Side-chain replacements in a nanobody directed at a DUF1801 domain-containing protein

The target was a DUF1801 domain-containing protein from a Paracoccaceae bacterium.

Target sequence: MLLDPHRLEEQLREATAIDTGVRDAYLTFAHARFPGETTVRPAGHGYIERELRFEAKGDWLYSAVLNQKWVLWYFRKPALNAGLIDPGETKERFPVSEETSRGEIKLRVRGSAEALAVLKWVGAE

Starting nanobody, numbered sequentially rather than by an antibody scheme: QVQLVESGGGLVQAGGSLRLSCAASGSIANVPRTGWYRQAPGKQRELVAAINQDGKIRYADSVKGRFTLSRDNAKNTVYLQMNSLKPEDTAVYYCNVVYGLQYWGQGTQVTVSS

Modelled complex:
Amino acid sequence: MLLDPHRLEEQLREATAIDTGVRDAYLTFAHARFPGETTVRPAGHGYIERELRFEAKGDWLYSAVLNQKWVLWYFRKPALNAGLIDPGETKERFPVSEETSRGEIKLRVRGSAEALAVLKWVGAE
Amino acid sequence: QVQLVESGGGLVQAGGSLRLSCAASGSIANVPRTGWYRQAPGKQRELVAAINQDGKIRYADSVKGRFTLSRDNAKNTVYLQMNSLKPEDTAVYYCNVVYGLQYWGQGTQVTVSS
């Protein structure tokens, strides 16, 4: 469930020169529906100006960071450590994904179809 | 919240068969992972069989060829057909669904006597 939809509107108004496909992907992530208690929160300040935080039971599971040419999606350590995401299967499903220095998995997303594929993979409805 | 109800466990002689069922309170058709784990006394919980949302099934090496995982999406139920049972298959078997979070059944005992 999206928290603070006013902040989402501000993020999109403030973000200039965003490719249309990228804007659509960000909106697709923002309106993601999860079973149970997972929420989507528009957030960011400083160097990460605009992101969506996917949170459940005090854990920050995933992040979608808005950039001009892509949404940078993270499978964060809490999700990996809780066994919600299998790293090997995820790399097989998204071969262009990359491991970060902290052992997380990141993926550049450029359109709604890619965003929906990621959402399906993480169990969104 | 997702409720999982296991059934089908019990006592069986070596070489016998059992079929475990796990009924979910919600749809399991497109969830990231559904399957079965087991835990024998004094051991860690281990994967037995799981199906991911691409339909790929993984089996533990110790059960491959003897156990078959299947799913009935219309009934929101996952099954574990266990054939050629051995005493080392004795454990509590747990249904598992990953659906935003991890959900576990309360477990069903399988005991294989020689």

All structures and binding outcomes described here came from computational prediction, not from measurement.

G100L was made in CDR3 of the starting nanobody, which served as the template. This design had no reliable placement on the target, so Gly100 had no assignable contacts. The replacement was expected to weaken binding. The variant could not be placed either, leaving the loss unexplained, and the template was kept.

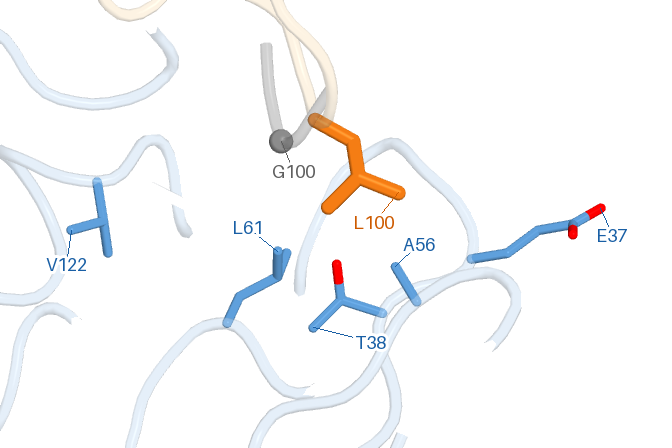
G100L near target Glu37, Thr38, Leu61 and Val122, with the old side chain gray, the new one orange and target residues blue. The close-ups each come from a single predicted structure, whose polar contacts are dashed; the discussion ignores those that don't recur across predictions.

P32I/K56R replaced a ring-constrained proline in CDR1 and a lysine in CDR2, neither with known partners. Predicted affinity fell. The binding mode remained uncertain, and the two effects could not be separated.

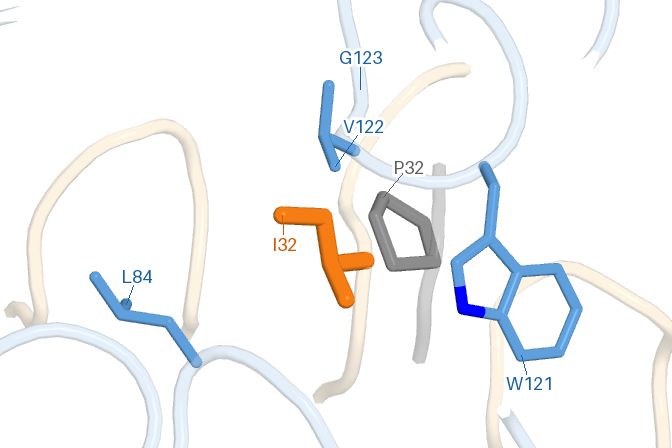
P32I with target Leu84, Trp121, Val122 and Gly123.

Q53S/Y99D shortened Gln53 in CDR2 and put an acid in place of aromatic Tyr99 in CDR3, again without defined contacts. The variant showed a computed loss in affinity relative to the template. No dependable complex emerged to explain it.

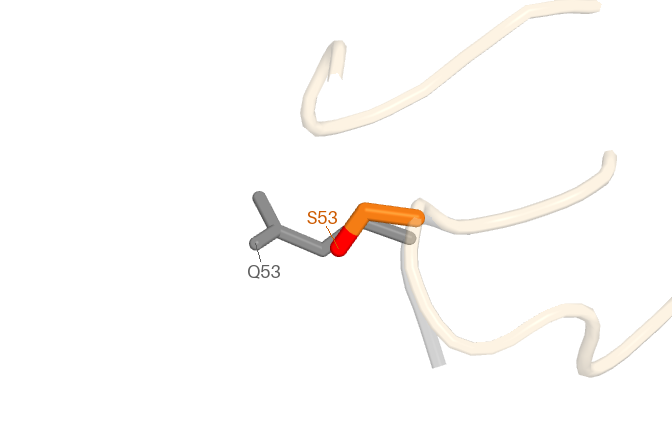
Q53S, with the old binder superposed on the new pose and no target residue near enough to draw.

Q53E/Y99Q revisited these unplaced positions, adding a negative charge at 53 and a neutral amide at 99. Binding probably deteriorated, according to the prediction. The orientation stayed unresolved, and the variant was discarded.

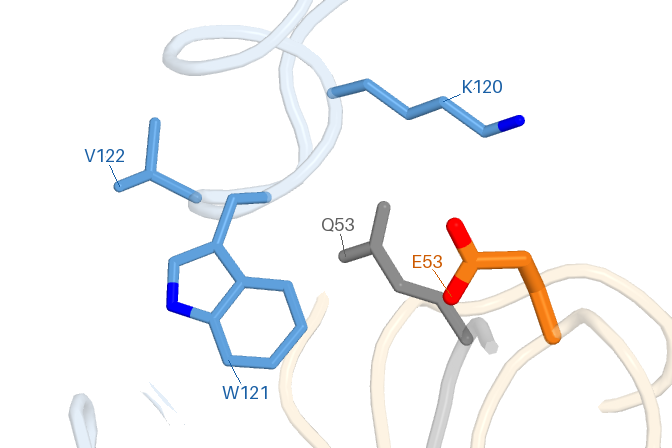
Q53E with target Lys120, Trp121 and Val122.

R58L exchanged a CDR2 arginine, whose partners were unknown, for a nonpolar residue. It was expected to weaken binding. Although this was a single replacement, there was no trustworthy structure from which to infer a cause.

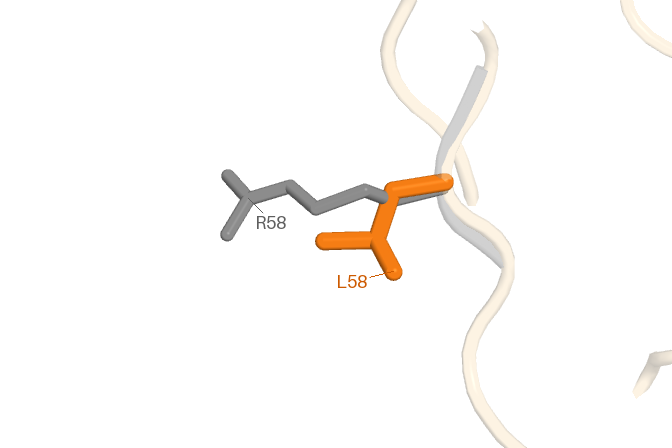
R58L, with the old binder superposed on the new pose and no target residue within drawing range.

D54V/V98T/Y99F removed a charge from CDR2, added a hydroxyl at 98 and took one from 99. None of the old residues had established contacts. Modelled affinity declined, and the nanobody still lacked a settled position.

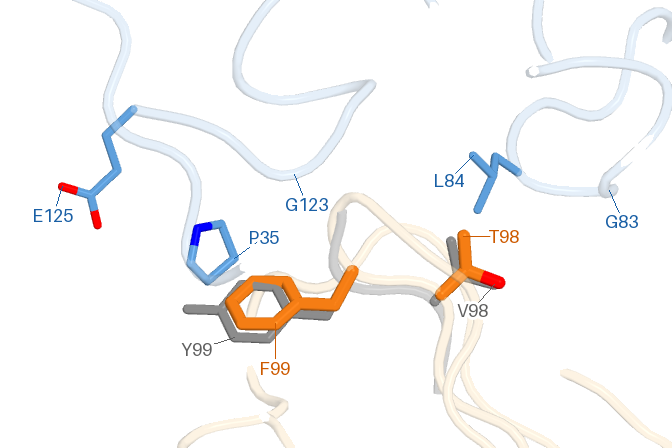
V98T and Y99F with target Pro35, Gly83, Leu84, Gly123 and Glu125.

R33E/D54G/Q102L altered an unplaced residue in each CDR, reversing a charge, deleting a side chain and substituting leucine for an amide. Computed affinity was lower than the template's. With the complex still undefined, no single replacement could be blamed.

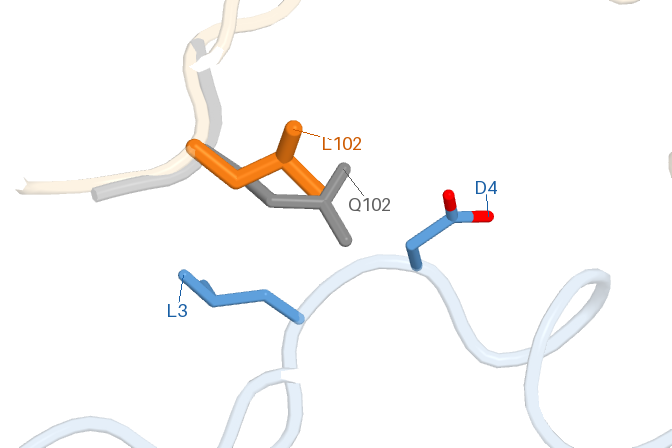
Q102L near target Leu3 and Asp4, with the old binder superposed on the new pose.

P32L/Y103H replaced Pro32 in CDR1 and Tyr103 in CDR3, for which no partners could be assigned. Binding was predicted to deteriorate. This variant also gave no credible geometry, and the starting sequence remained the template.

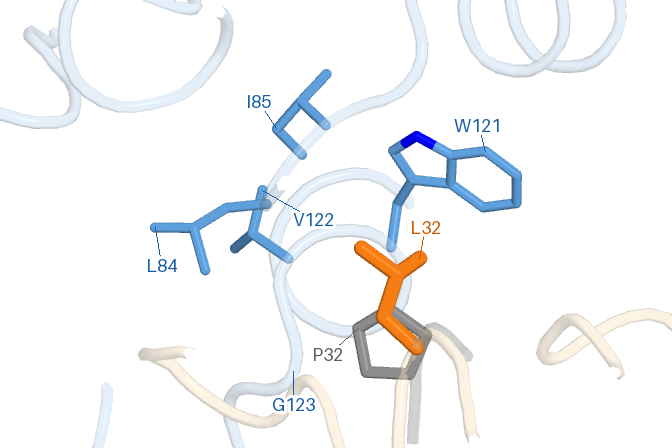
P32L with target Leu84, Ile85, Trp121, Val122 and Gly123.

G55D/L101W added an acid to CDR2 and enlarged a hydrophobic residue in CDR3, where neither Gly55 nor Leu101 had defined contacts. The pair was expected to strengthen binding and became the template. The nanobody now took up a definite position, with its Trp101 lying against target Lys57, Leu61, Ala82 and Leu84, while its Asp55 made no consistent contact. The broad indole ring plausibly anchored CDR3 on this largely aliphatic patch. The replacements were not tested separately, however, so an indirect contribution from Asp55 remained possible.

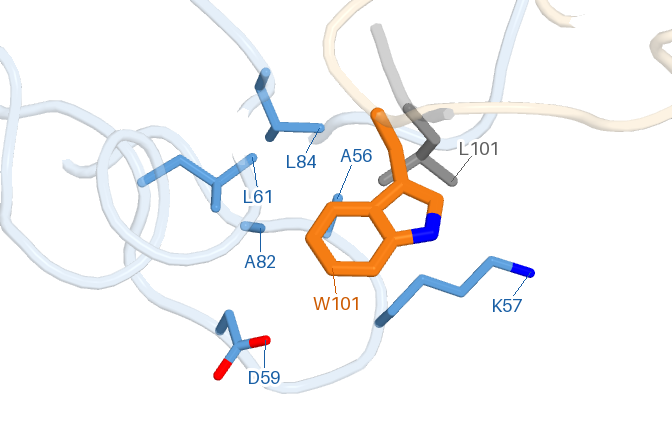
L101W with target Ala56, Lys57, Asp59, Leu61, Ala82 and Leu84.

Y99D was next made alone, removing a nanobody ring that rested on target Pro35. Predicted affinity dropped sharply, and the template was retained. The variant could no longer be placed reliably. A short carboxylate would be a poor substitute beside the nonpolar proline ring and costly to remove from water, which may explain the loss.

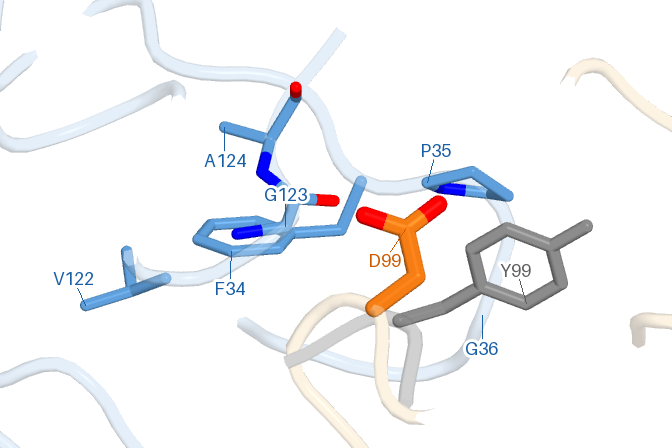
Y99D superposed on the template's pose, with target Phe34, Pro35, Gly36, Val122, Gly123 and Ala124.

P32T replaced a CDR1 proline that sat against target Ile85, Trp121 and Val122. Computed affinity was about level with the template's, and the replacement was not carried forward. Thr32 only grazed the target from Lys120 to Gly123. Nanobody Gln102 gained packing and a hydrogen bond with the backbone of target Gly83. Meanwhile, nanobody Gly100 lost its backbone hydrogen bond to target Val122, and nanobody Tyr103 lost its contacts with target Gly36 and Glu37. The interface appeared to have shifted without net benefit.

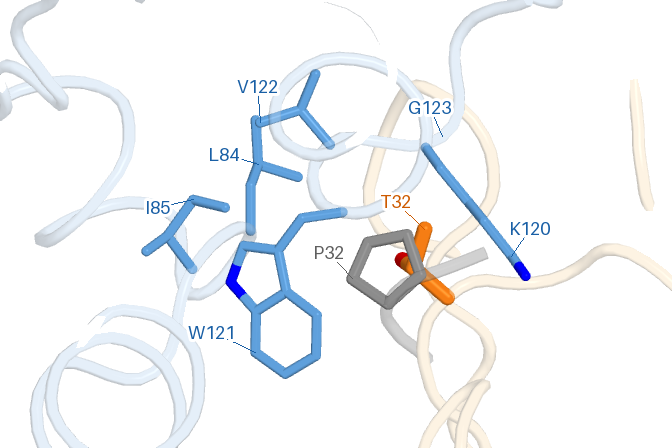
P32T with target Leu84, Ile85, Lys120, Trp121, Val122 and Gly123.

Q53S/D54F/Y99W changed CDR2 and CDR3 together. In the template, Gln53 hydrogen-bonded to the backbone of target Lys120 and Trp121 and leaned on the latter, Asp54 only brushed target Arg93 and Trp121, and Tyr99 lay on target Pro35. Binding was predicted to improve, and this variant became the template. Ser53 kept just a slight contact with Trp121, but Phe54 packed against both Arg93 and Trp121. Trp99 covered Pro35 and reached target Gly123, and the backbone of nanobody Gly100 gained a hydrogen bond to target Tyr62. Added aromatic packing may have outweighed the lost glutamine bonds, although this variant alone could not apportion the gain.

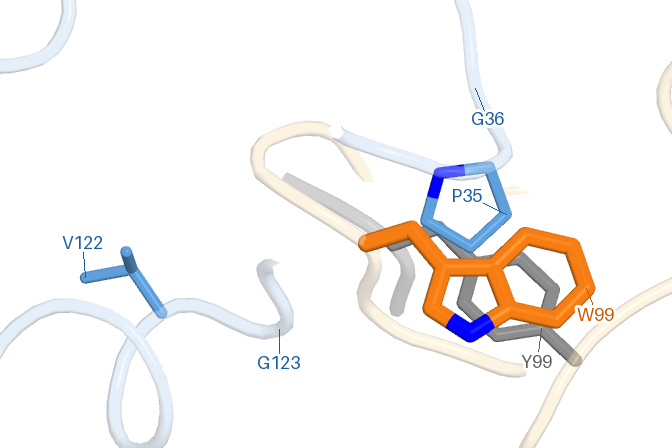
Y99W with target Pro35, Gly36, Val122 and Gly123.

F54D restored the original aspartate in place of the ring lying on target Arg93 and Trp121. It was expected to weaken binding greatly, so Phe54 was kept. Asp54 formed a salt bridge with Arg93, but the packing against Trp121 was gone. An ion pair at a protein surface competes with water, whereas a phenyl ring can bury surface against both an arginine and a tryptophan. The reversion thus supported Phe54 as an important part of the preceding gain.

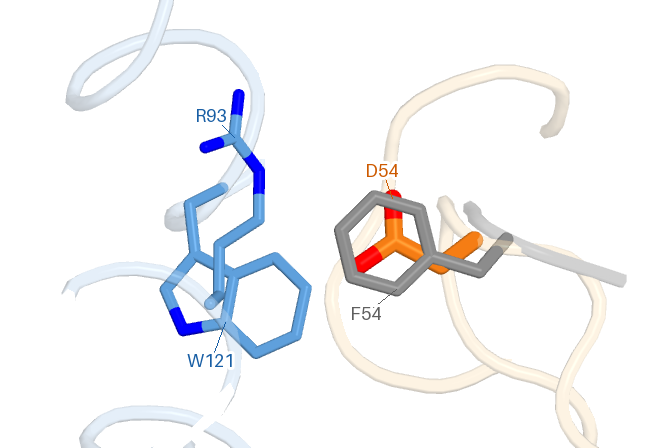
F54D with target Arg93 and Trp121.

G100S added a small side chain to a CDR3 glycine whose backbone hydrogen-bonded to target Tyr62 and Val122. The variant showed a computed gain in affinity and became the template. Ser100 gave up those bonds and settled against target Phe34 and Pro35. Elsewhere, nanobody Ser53 gained packing and a hydrogen bond to the backbone of target Lys120, and nanobody Pro32 traded target Ile85 for Gly123. Nanobody Asn30 left Lys120, and Trp99 loosened from Pro35. Serine may have filled a small space and restrained the loop, reseating the nanobody. The earlier loss with leucine here could reflect a size limit, but it arose in a template with no defined interface.

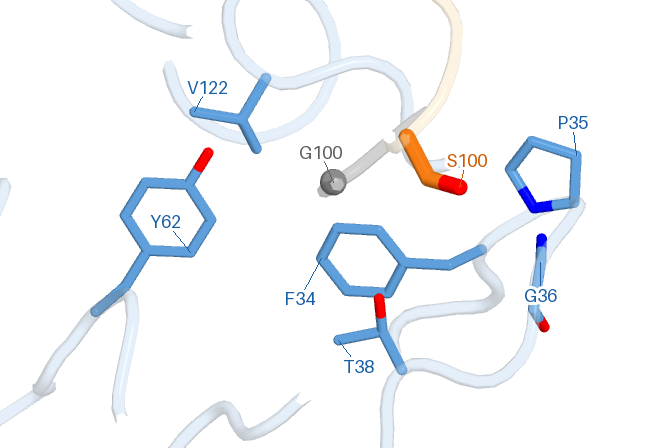
G100S with target Phe34, Pro35, Gly36, Thr38, Tyr62 and Val122.

W99K put a flexible, positive side chain in place of a tryptophan that now only skimmed target Pro35, Val122 and Gly123. Predicted binding persisted essentially unchanged, and Trp99 stayed in the template. Lys99 made marginal contact with Val122, while nanobody Val98 came to rest on target Leu84. With Ser100 against Pro35, a ring at 99 seemed dispensable. Lysine's long aliphatic stem may also suit this position better than aspartate's short acid group, though the two were tested in different templates.

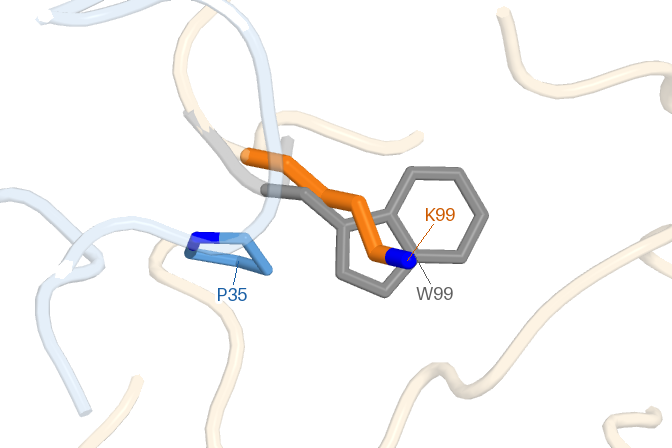
W99K with target Pro35.

R33K kept the positive charge of a CDR1 arginine that hydrogen-bonded to the backbone of target Gly83. Binding was expected to weaken greatly, and the variant was rejected. Lys33 instead formed a salt bridge with target Glu89, which lost its hydrogen bond to nanobody Asn52. Nanobody Trp101 lost contact with target Leu61 and Ala82, and new packing of Val98 on target Leu84 and of Trp99 on target Pro35 did not compensate. Arginine's reach and hydrogen-bonding geometry, rather than its charge alone, probably held the loops in register.

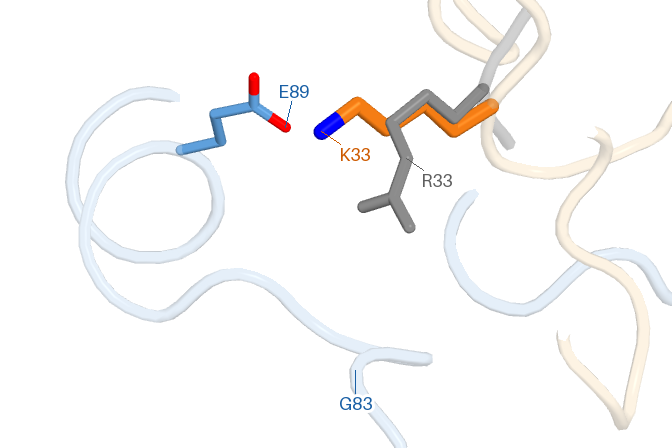
R33K with target Gly83 and Glu89.

The best design overall was the G100S variant, which differed from the start by Q53S/D54F/G55D/Y99W/G100S/L101W. It was predicted to bind far better than the starting nanobody, through a confidently modelled interface.

Final nanobody sequence: QVQLVESGGGLVQAGGSLRLSCAASGSIANVPRTGWYRQAPGKQRELVAAINSFDKIRYADSVKGRFTLSRDNAKNTVYLQMNSLKPEDTAVYYCNVVWSWQYWGQGTQVTVSS

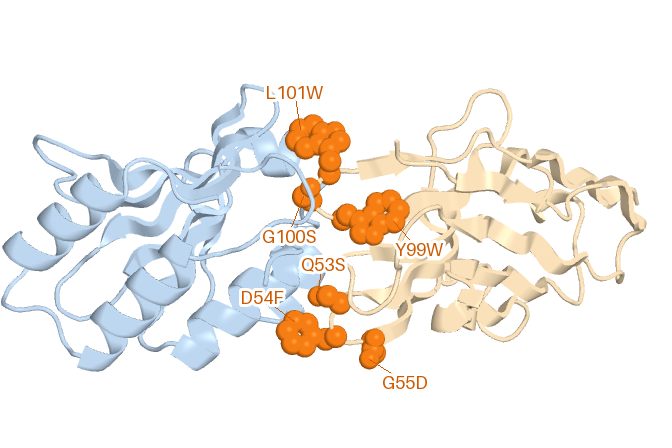
The final complex, with the target pale blue, the nanobody pale orange and side chains that differ from the start as orange spheres.

For this target, the predictions favored aromatic side chains on two separate patches: nanobody Phe54 against target Arg93, Ala117, Lys120 and Trp121, and nanobody Trp101 against target Lys57, Leu61, Ala82 and Leu84. They also favored a small serine at 100 beside target Phe34 and Pro35, and arginine at 33 to reach the backbone of target Gly83. Supporting contacts, whose individual worth was less clear, joined nanobody Asn52 and Arg58 to target Glu89, Lys56 to target Glu92, Ser53 to target Lys120, and Gln102 to target Ala82 and Gly83. Nanobody position 32 tolerated proline or threonine, and position 99 tolerated tryptophan or lysine alongside Ser100. The predictions argued against aspartate at 54 or 99 and lysine at 33, and more broadly against trading aromatic packing or a well-placed backbone hydrogen bond for a new salt bridge.